# Minibinder variants against [ribosomal protein bS18]-alanine N-acetyltransferase

The starting design is a 91-residue minibinder that lays its second helix across [ribosomal protein bS18]-alanine N-acetyltransferase from unclassified Elusimicrobiota. All structures and binding outcomes here are computed predictions, not assay measurements.

Target sequence, possibly one domain of the protein: MKLQFLPLHHSQVNEVLEIERLSFPEPWSQEMLEREITLMISHFYVAVLENRVVGYGGYWHINDEAHIVNLAVHPDFRSRGYGRALLEFLIRLMESQGVCKAFLEVRKSNLRAQKLYESLGFRVTGMRPNYYNNKEDAILMEKSLTLCTK

Starting binder: MEFSYREMLDEIFERVNEATGGDIWKVDVYRVLVVLEQLDEEELEAIETEADLRAALDRYYGKSGRVPPLDSIDVRPVLDVLLEFKEERRQ

A model of the two together, with the target as the first chain:
């Protein structure tokens, strides 16, 4: 079975929102997700398996930097390498755009996501206290991209 | 006033980095710039104070999930650069 990565379209919003609600205690709203379709700095993609959205993620790109703002896989499709494949796709896309450094935040308690990011060369660079509802700290992570010419 | 929104966002981002010496949460800068991208020219001209910019943030993010408390976002570095940018374009 071949996983495909496609730009987010309005027809996929409900499938993405289902994954959001299953994945996060504070899911993105429909309005926030739909705005990612039109934001010029946004590069938001779905992972599709046999016409079904199984994951999604995206980043905001300004100058030579990118900030990953969301990444998730449907619970029923986790542990199959789809999250890694999606993240690798996004990194390749960033490299093609001349991005030199990628950034993200992740919940301190989300050790699975942190391990995934570390396996792809992200490093912890800091912590922002009380980032999530003033209750949980964010771990800040960065990756220098290997094809950067600057 | 003639400018592309991409050019404006790139310029503001660079000037904020210079003005703060990088002593600011970059994701917060992105969050404010996303809001500026969604404003039309009339709305953008109307932003003159911190309260104006915070009202725009509140309207955009509303009851959004996974955003830090909006009052924890320091909008002043972006506001200062935006006001400089607008003044330069009036001349």
């Amino acid at each position: 079975m071949k996983l495909q990565f496609l730009p987010l379209h309005h027809s996929q919003v409900n499938e993405v929102l289902e994954i959001e609600r299953l994945s996060f205690p504070e899911p993105w709203s429909q309005e926030m997700l739909e705005r990612e379709i039109t934001l010029m700095i946004s590069h938001f993609y779905v992972a599709v398996l046999e016409n079904r959205v199984v994951g999604y993620g995206g980043y905001w790109h300004i100058n030579d930097e990118a900030h990953i703002v969301n990444l998730a896989v449907h619970p029923d499709f986790r542990s199959r390498g789809y999250g890694r494949a999606l993240l690798e796709f996004l990194i390749r896309l960033m490299e093609s755009q001349g991005v030199c450094k990628a950034f993200l935040e992740v919940r301190k308690s989300n050790l699975r996501a942190q391990k995934l990011y570390e396996s792809l060369g992200f490093r912890v660079t800091g912590m922002r206290p009380n980032y999530y509802n003033n209750k949980e700290d964010a771990i800040l992570m960065e990756k220098s991209l290997t094809l950067c010419t600057k | 006033m003639e400018f592309s929104y991409r050019e404006m966002l790139d310029e503001i981002f660079e000037r904020v980095n210079e003005a703060t010496g990088g002593d600011i949460w970059k994701v917060d800068v992105y969050r404010v710039l996303v809001v500026l991208e969604q404003l039309d020219e009339e709305e953008l001209e109307a932003i003159e104070t911190e309260a104006d910019l915070r009202a725009a943030l509140d309207r955009y993010y509303g009851k959004s999930g996974r955003v830090p408390p909006l009052d924890s976002i320091d909008v002043r570095p972006v506001l200062d650069v935006l006001l400089e940018f607008k003044e330069e374009r009036r001349q």

Binder helix 2 covers the target's Leu39, Ile41, Trp60, Ile62 and His67 and forms salt bridges with its Glu65 and Arg128. Helix 1 sits against target Met40 and Asn63, while a loop after helix 4 reaches target Glu20, Met32 and Tyr131. Each variant is made from the parent sequence, meaning the best design so far.

## D10N

Binder Asp10, in helix 1, rests against target Asn63. The prediction is that D10N may make the binder more potent than the parent sequence. Asn10 keeps the contact and adds a hydrogen bond to target Asn63, suggesting that a neutral amide is the better partner there. The swap is carried forward.

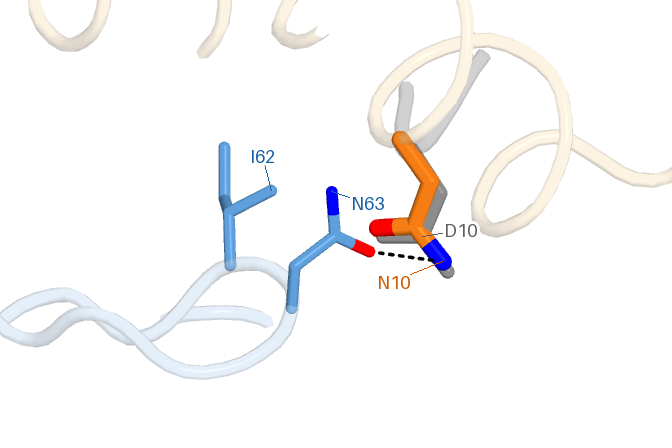
D10N beside target Ile62 and Asn63, with the old side chain gray, the new one orange and target residues blue. Here and below, any dashes link polar atoms that lie close in one sampled model; some don't hold up in repeat predictions, and the text doesn't count them.

## R6F

Binder Arg6, in helix 1, lies against target Met40 and hydrogen-bonds to its backbone. R6F is predicted to underperform the parent sequence. Phe6 still touches that methionine but forms no hydrogen bond. A rigid ring may suit this spot less than a flexible, polar chain.

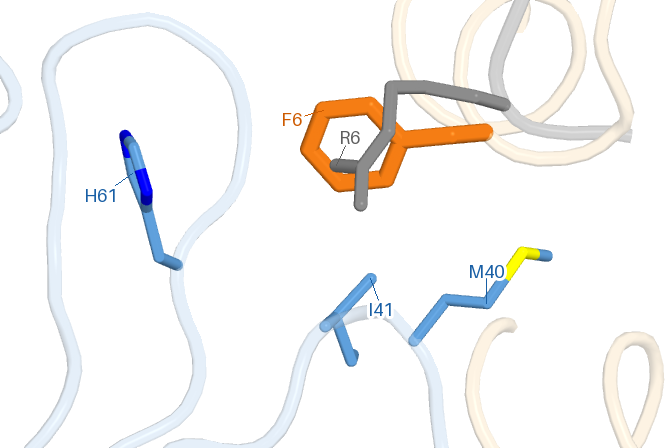
R6F with target Met40, Ile41 and His61.

## Y30W/E37P/S64A

In binder helix 2, Tyr30 contacts target Trp60, Ile62 and His67, and Glu37 contacts target Leu39 and Met40. They hydrogen-bond to the target backbone at Glu65 and Met40, respectively. Binder Ser64, in the loop, touches target Met32. With Y30W/E37P/S64A, the modelled binder appears to bind about as tightly as the parent sequence, which stays.

Trp30 spreads onto target His61, Glu65 and Ala66, while Pro37 and Ala64 keep their neighbours, but both hydrogen bonds disappear. Gains and losses may cancel.

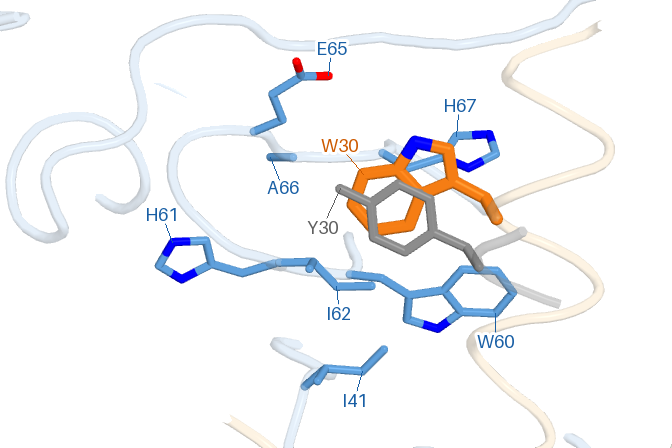
Y30W among target Trp60, His61, Ile62, Glu65 and His67.

## S64Q

Binder Ser64 sits against target Met32. S64Q is expected to leave the binder about as potent as the parent sequence and is not kept. Gln64 finds no lasting partner, which suggests that the serine's contact contributes little.

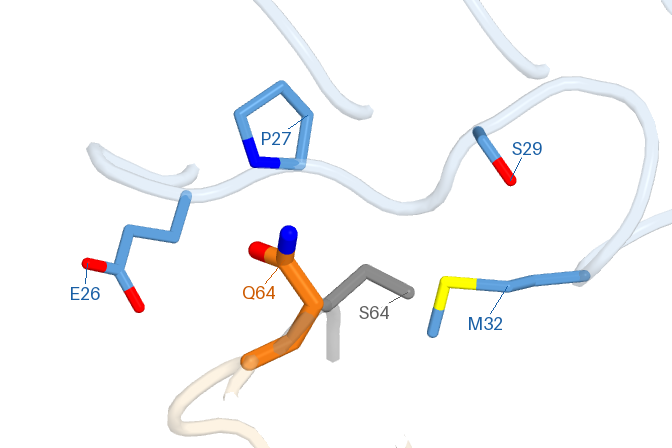
S64Q near target Glu26, Pro27, Ser29 and Met32.

## S64V

The same binder serine, beside target Met32, becomes valine. In the prediction, S64V falls far behind the parent sequence. Val64 still touches the methionine, and binder Arg31 even gains a salt bridge to target Glu105, so the contacts do not explain the drop. A β-branched residue may strain the loop in this sequence context.

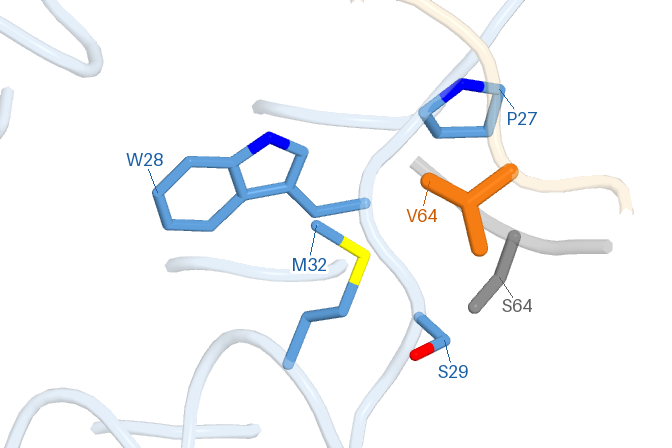
S64V near target Pro27, Trp28, Ser29 and Met32.

## S64V/R66I/P69T

In the binder loop, Ser64 touches target Met32 and Pro69 grazes target Tyr131. Binder Arg66 forms a salt bridge with the target's Glu20, hydrogen-bonds to its Asn70 and lies against its Phe24 and Trp28. With S64V/R66I/P69T, computed binding is about as tight as for the parent sequence, which is retained.

Val64 loses steady contact, Ile66 trades the arginine's partners for target Met32, and Thr69 meets target Tyr131 and hydrogen-bonds to target Arg128. The accompanying swaps together offset the valine's cost, perhaps by letting the loop settle differently.

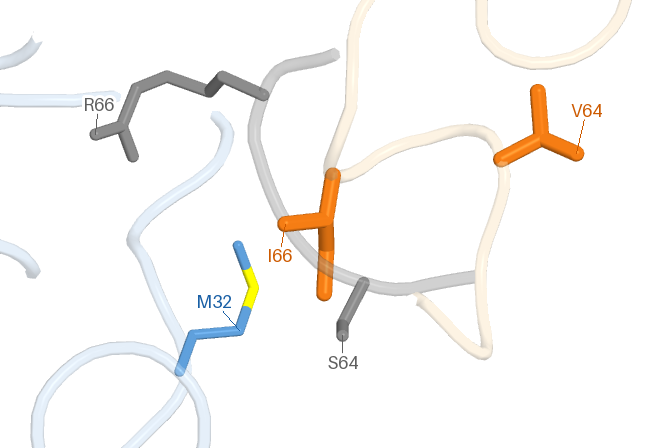
R66I and S64V near target Met32, with the old binder laid onto the new pose.

## L33Q

Binder Leu33, in helix 2, only brushes target Ile62. L33Q is predicted to render the binder far less potent than the parent sequence. Gln33 has no stable contact, the pose shifts, and helix 1 loses contacts with target Met40 and Asn63. The leucine probably helps seat the helices in a way a polar residue cannot.

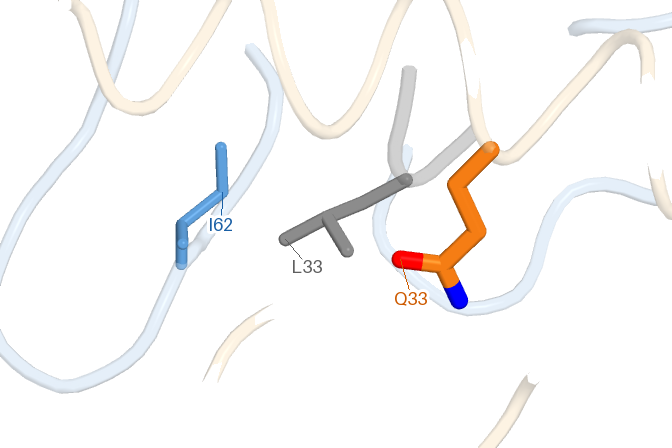
L33Q beside target Ile62.

## R6W

Binder Arg6, which touches target Met40 and bonds to its backbone, becomes tryptophan. Set against the parent sequence, R6W underperforms in the prediction. Trp6 reaches target Met40 and Ile41 but lacks the hydrogen bond. As with phenylalanine, aromatic bulk seems a poor fit here.

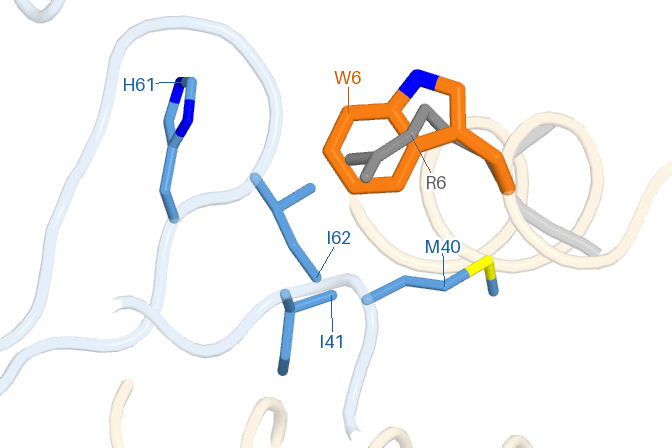
R6W with target Met40, Ile41, His61 and Ile62.

## Y30F

Binder Tyr30 sits among target Trp60, Ile62 and His67, hydrogen-bonded to the backbone of target Glu65. With Y30F, the modelled binder appears to bind more tightly than the parent sequence. Phe30 gives up the bond, keeps the ring's contacts and adds target His61. The hydroxyl may cost more to bury than its bond repays. The swap is carried forward.

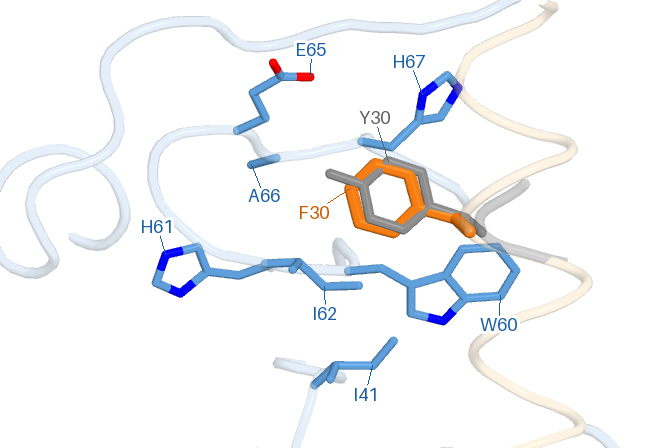
Y30F among target Trp60, His61, Ile62, Glu65 and His67.

## L33K/E37S/V67I

Binder Leu33 touches target Ile62, Glu37 holds target Leu39 and Met40, and loop residue Val67 skims target Tyr131 and Asn133. L33K/E37S/V67I is expected to make the binder far less potent than the parent sequence.

Lys33 forms a salt bridge with target Glu65, Ser37 only grazes target Ile41 and Ile62, and Ile67 has no steady partner. Binder positions 6, 9 and 37 all let go of target Met40. The new charge pair apparently cannot replace the lost packing, though no single swap can be blamed.

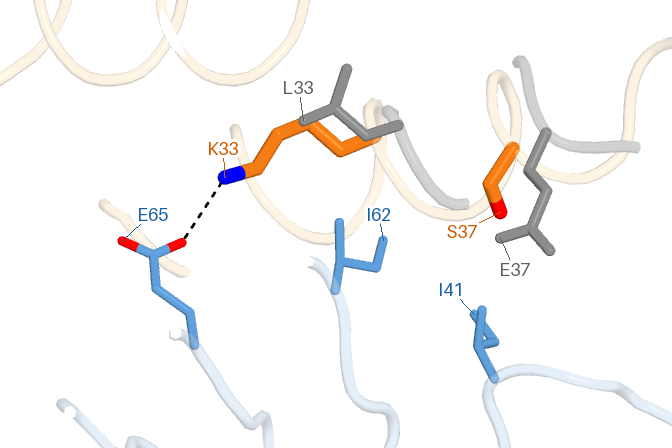
E37S and L33K near target Ile41, Ile62 and Glu65, with the old binder laid onto the new pose.

## R6E/R31L/Y60L

Binder Arg6 bonds to the backbone of target Met40. Binder Arg31, in helix 2, touches the target's Trp60 and hydrogen-bonds to its Tyr131, but lies near its positively charged Arg128. Binder Tyr60, in helix 4, meets target Arg35. The set R6E/R31L/Y60L is predicted to outperform the parent sequence and is carried forward.

Glu6 and Leu31 keep their packing partners without the hydrogen bonds. Leu60 preserves a backbone hydrogen bond to target Arg35, which now also bonds to binder Gln38. Relief of repulsion near target Arg128 is a plausible cause, but none of these swaps is tested alone.

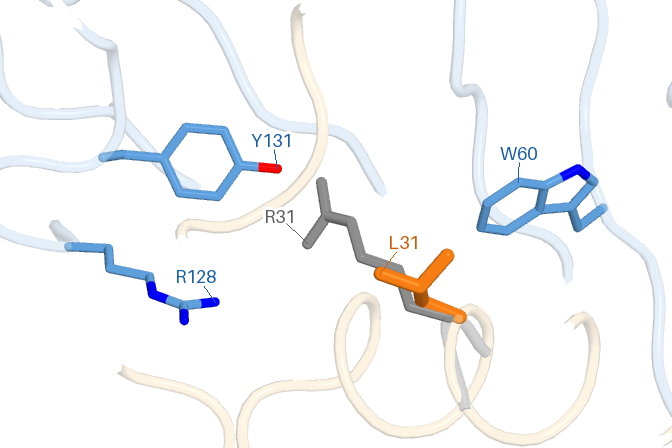
R31L with target Trp60, Arg128 and Tyr131.

## S64G

Binder Ser64, against target Met32, loses its side chain. With S64G, predicted binding is about as tight as for the parent sequence, which stays. Gly64 hardly reaches the methionine, again suggesting that this contact is dispensable.

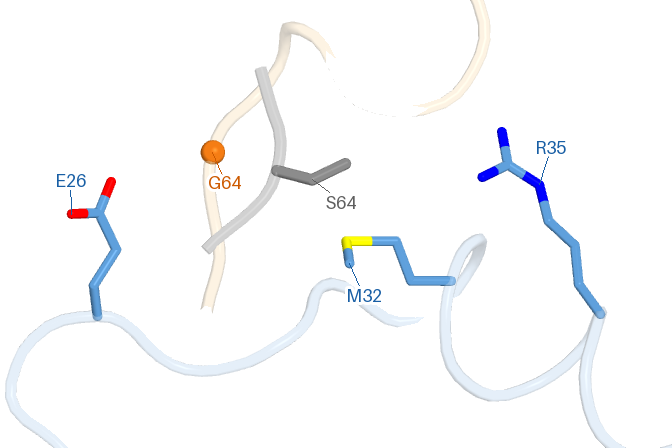
S64G near target Glu26, Met32 and Arg35.

## V27N

Binder Val27, early in helix 2, rests on target His67 and Glu105. V27N is computed to leave potency about level with the parent sequence and is not kept. Asn27 hydrogen-bonds to target Glu105, Arg128 and Tyr131 but leaves the histidine. The bonds may only repay the lost packing and the cost of stripping water from the amide.

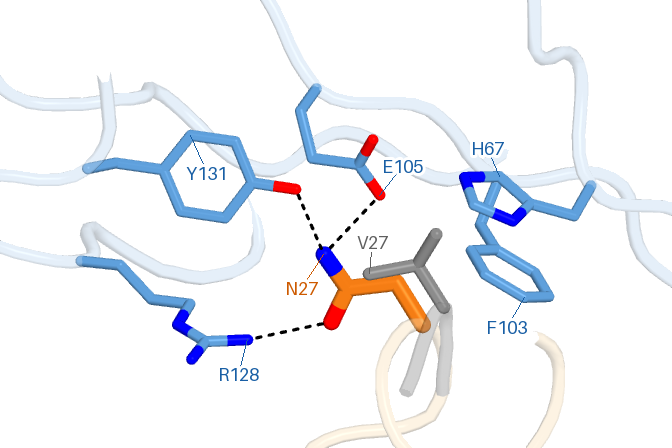
V27N among target His67, Phe103, Glu105, Arg128 and Tyr131.

## N17V/D28N/F30Q

Binder Asn17, in helix 1, lightly touches target Glu65. In helix 2, Asp28 forms a salt bridge with target Arg128, and Phe30 fills the patch around target Trp60, Ile62 and His67. N17V/D28N/F30Q trails the parent sequence by a wide predicted margin.

The binder cannot be placed reliably, so its new contacts are unknown. Losing the ring and the charge together probably removes important anchors, although the swaps' effects cannot be separated.

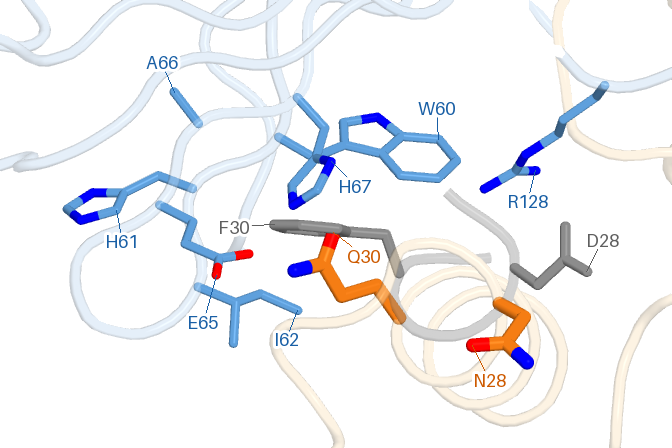
F30Q and D28N with target Trp60, Ile62, His67 and Arg128.

## F13R/V34L/E37A

Binder Phe13, in helix 1, covers target Ile62 and Glu65. In helix 2, Val34 contacts target Leu39, Ile41 and Trp60, and Glu37 holds target Leu39 and Met40. With F13R/V34L/E37A, the modelled binder appears to bind less tightly than the parent sequence.

Arg13 stays on target Ile62 and gains a salt bridge to target Glu65, but Leu34 loses target Leu39 and Ala37 makes no lasting contact. A looser hold on the target's Leu39–Met40 loop may outweigh the added charge pair.

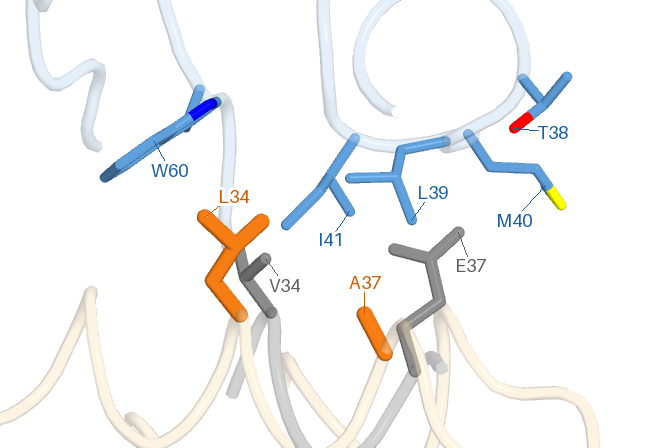
V34L and E37A with target Leu39, Met40, Ile41 and Trp60.

## R6E/D10N/Y30F/R31L/Y60L

The best design overall combines these swaps. It is predicted to bind far better than the starting design, and its interface is modelled with confidence.

Final binder: MEFSYEEMLNEIFERVNEATGGDIWKVDVFLVLVVLEQLDEEELEAIETEADLRAALDRLYGKSGRVPPLDSIDVRPVLDVLLEFKEERRQ

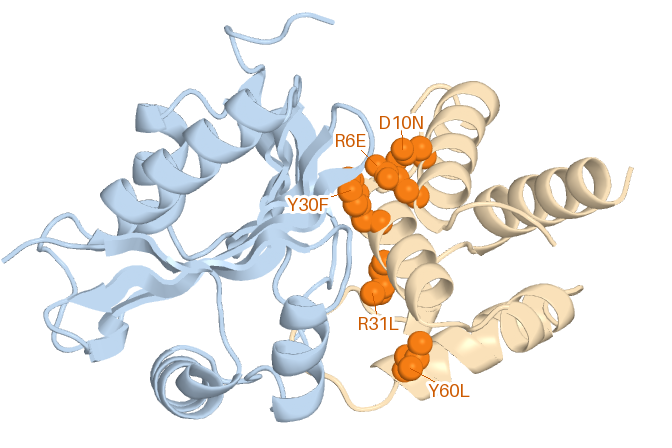
The whole final complex, with the target pale blue, the binder pale orange and the side chains that differ from the start as orange spheres.

## What the target wants from a binder

The predictions favor a nonpolar face on binder helix 2, centred on phenylalanine at position 30 against target Trp60, Ile62 and His67. Binder Leu33 and Val34 flank it, as does Leu31, which avoids a positive charge near target Arg128. In helix 1, they favor asparagine at position 10, facing target Asn63, and a flexible, polar side chain at position 6.

The best design also keeps binder Asp28 paired with target Arg128 and binder Glu37 on the backbone of target Met40, although positions 28, 31, 34 and 37 change only in combinations. Binder position 27 accepts valine or asparagine, and position 64 accepts serine, glycine or glutamine.

The predictions disfavor aromatics at binder position 6, polar residues at 33, valine at 64 in an otherwise unchanged loop, and removing the ring at 30 along with the charge at 28. Extra hydrogen bonds or salt bridges bring no predicted gain in the variants that give up packing for them.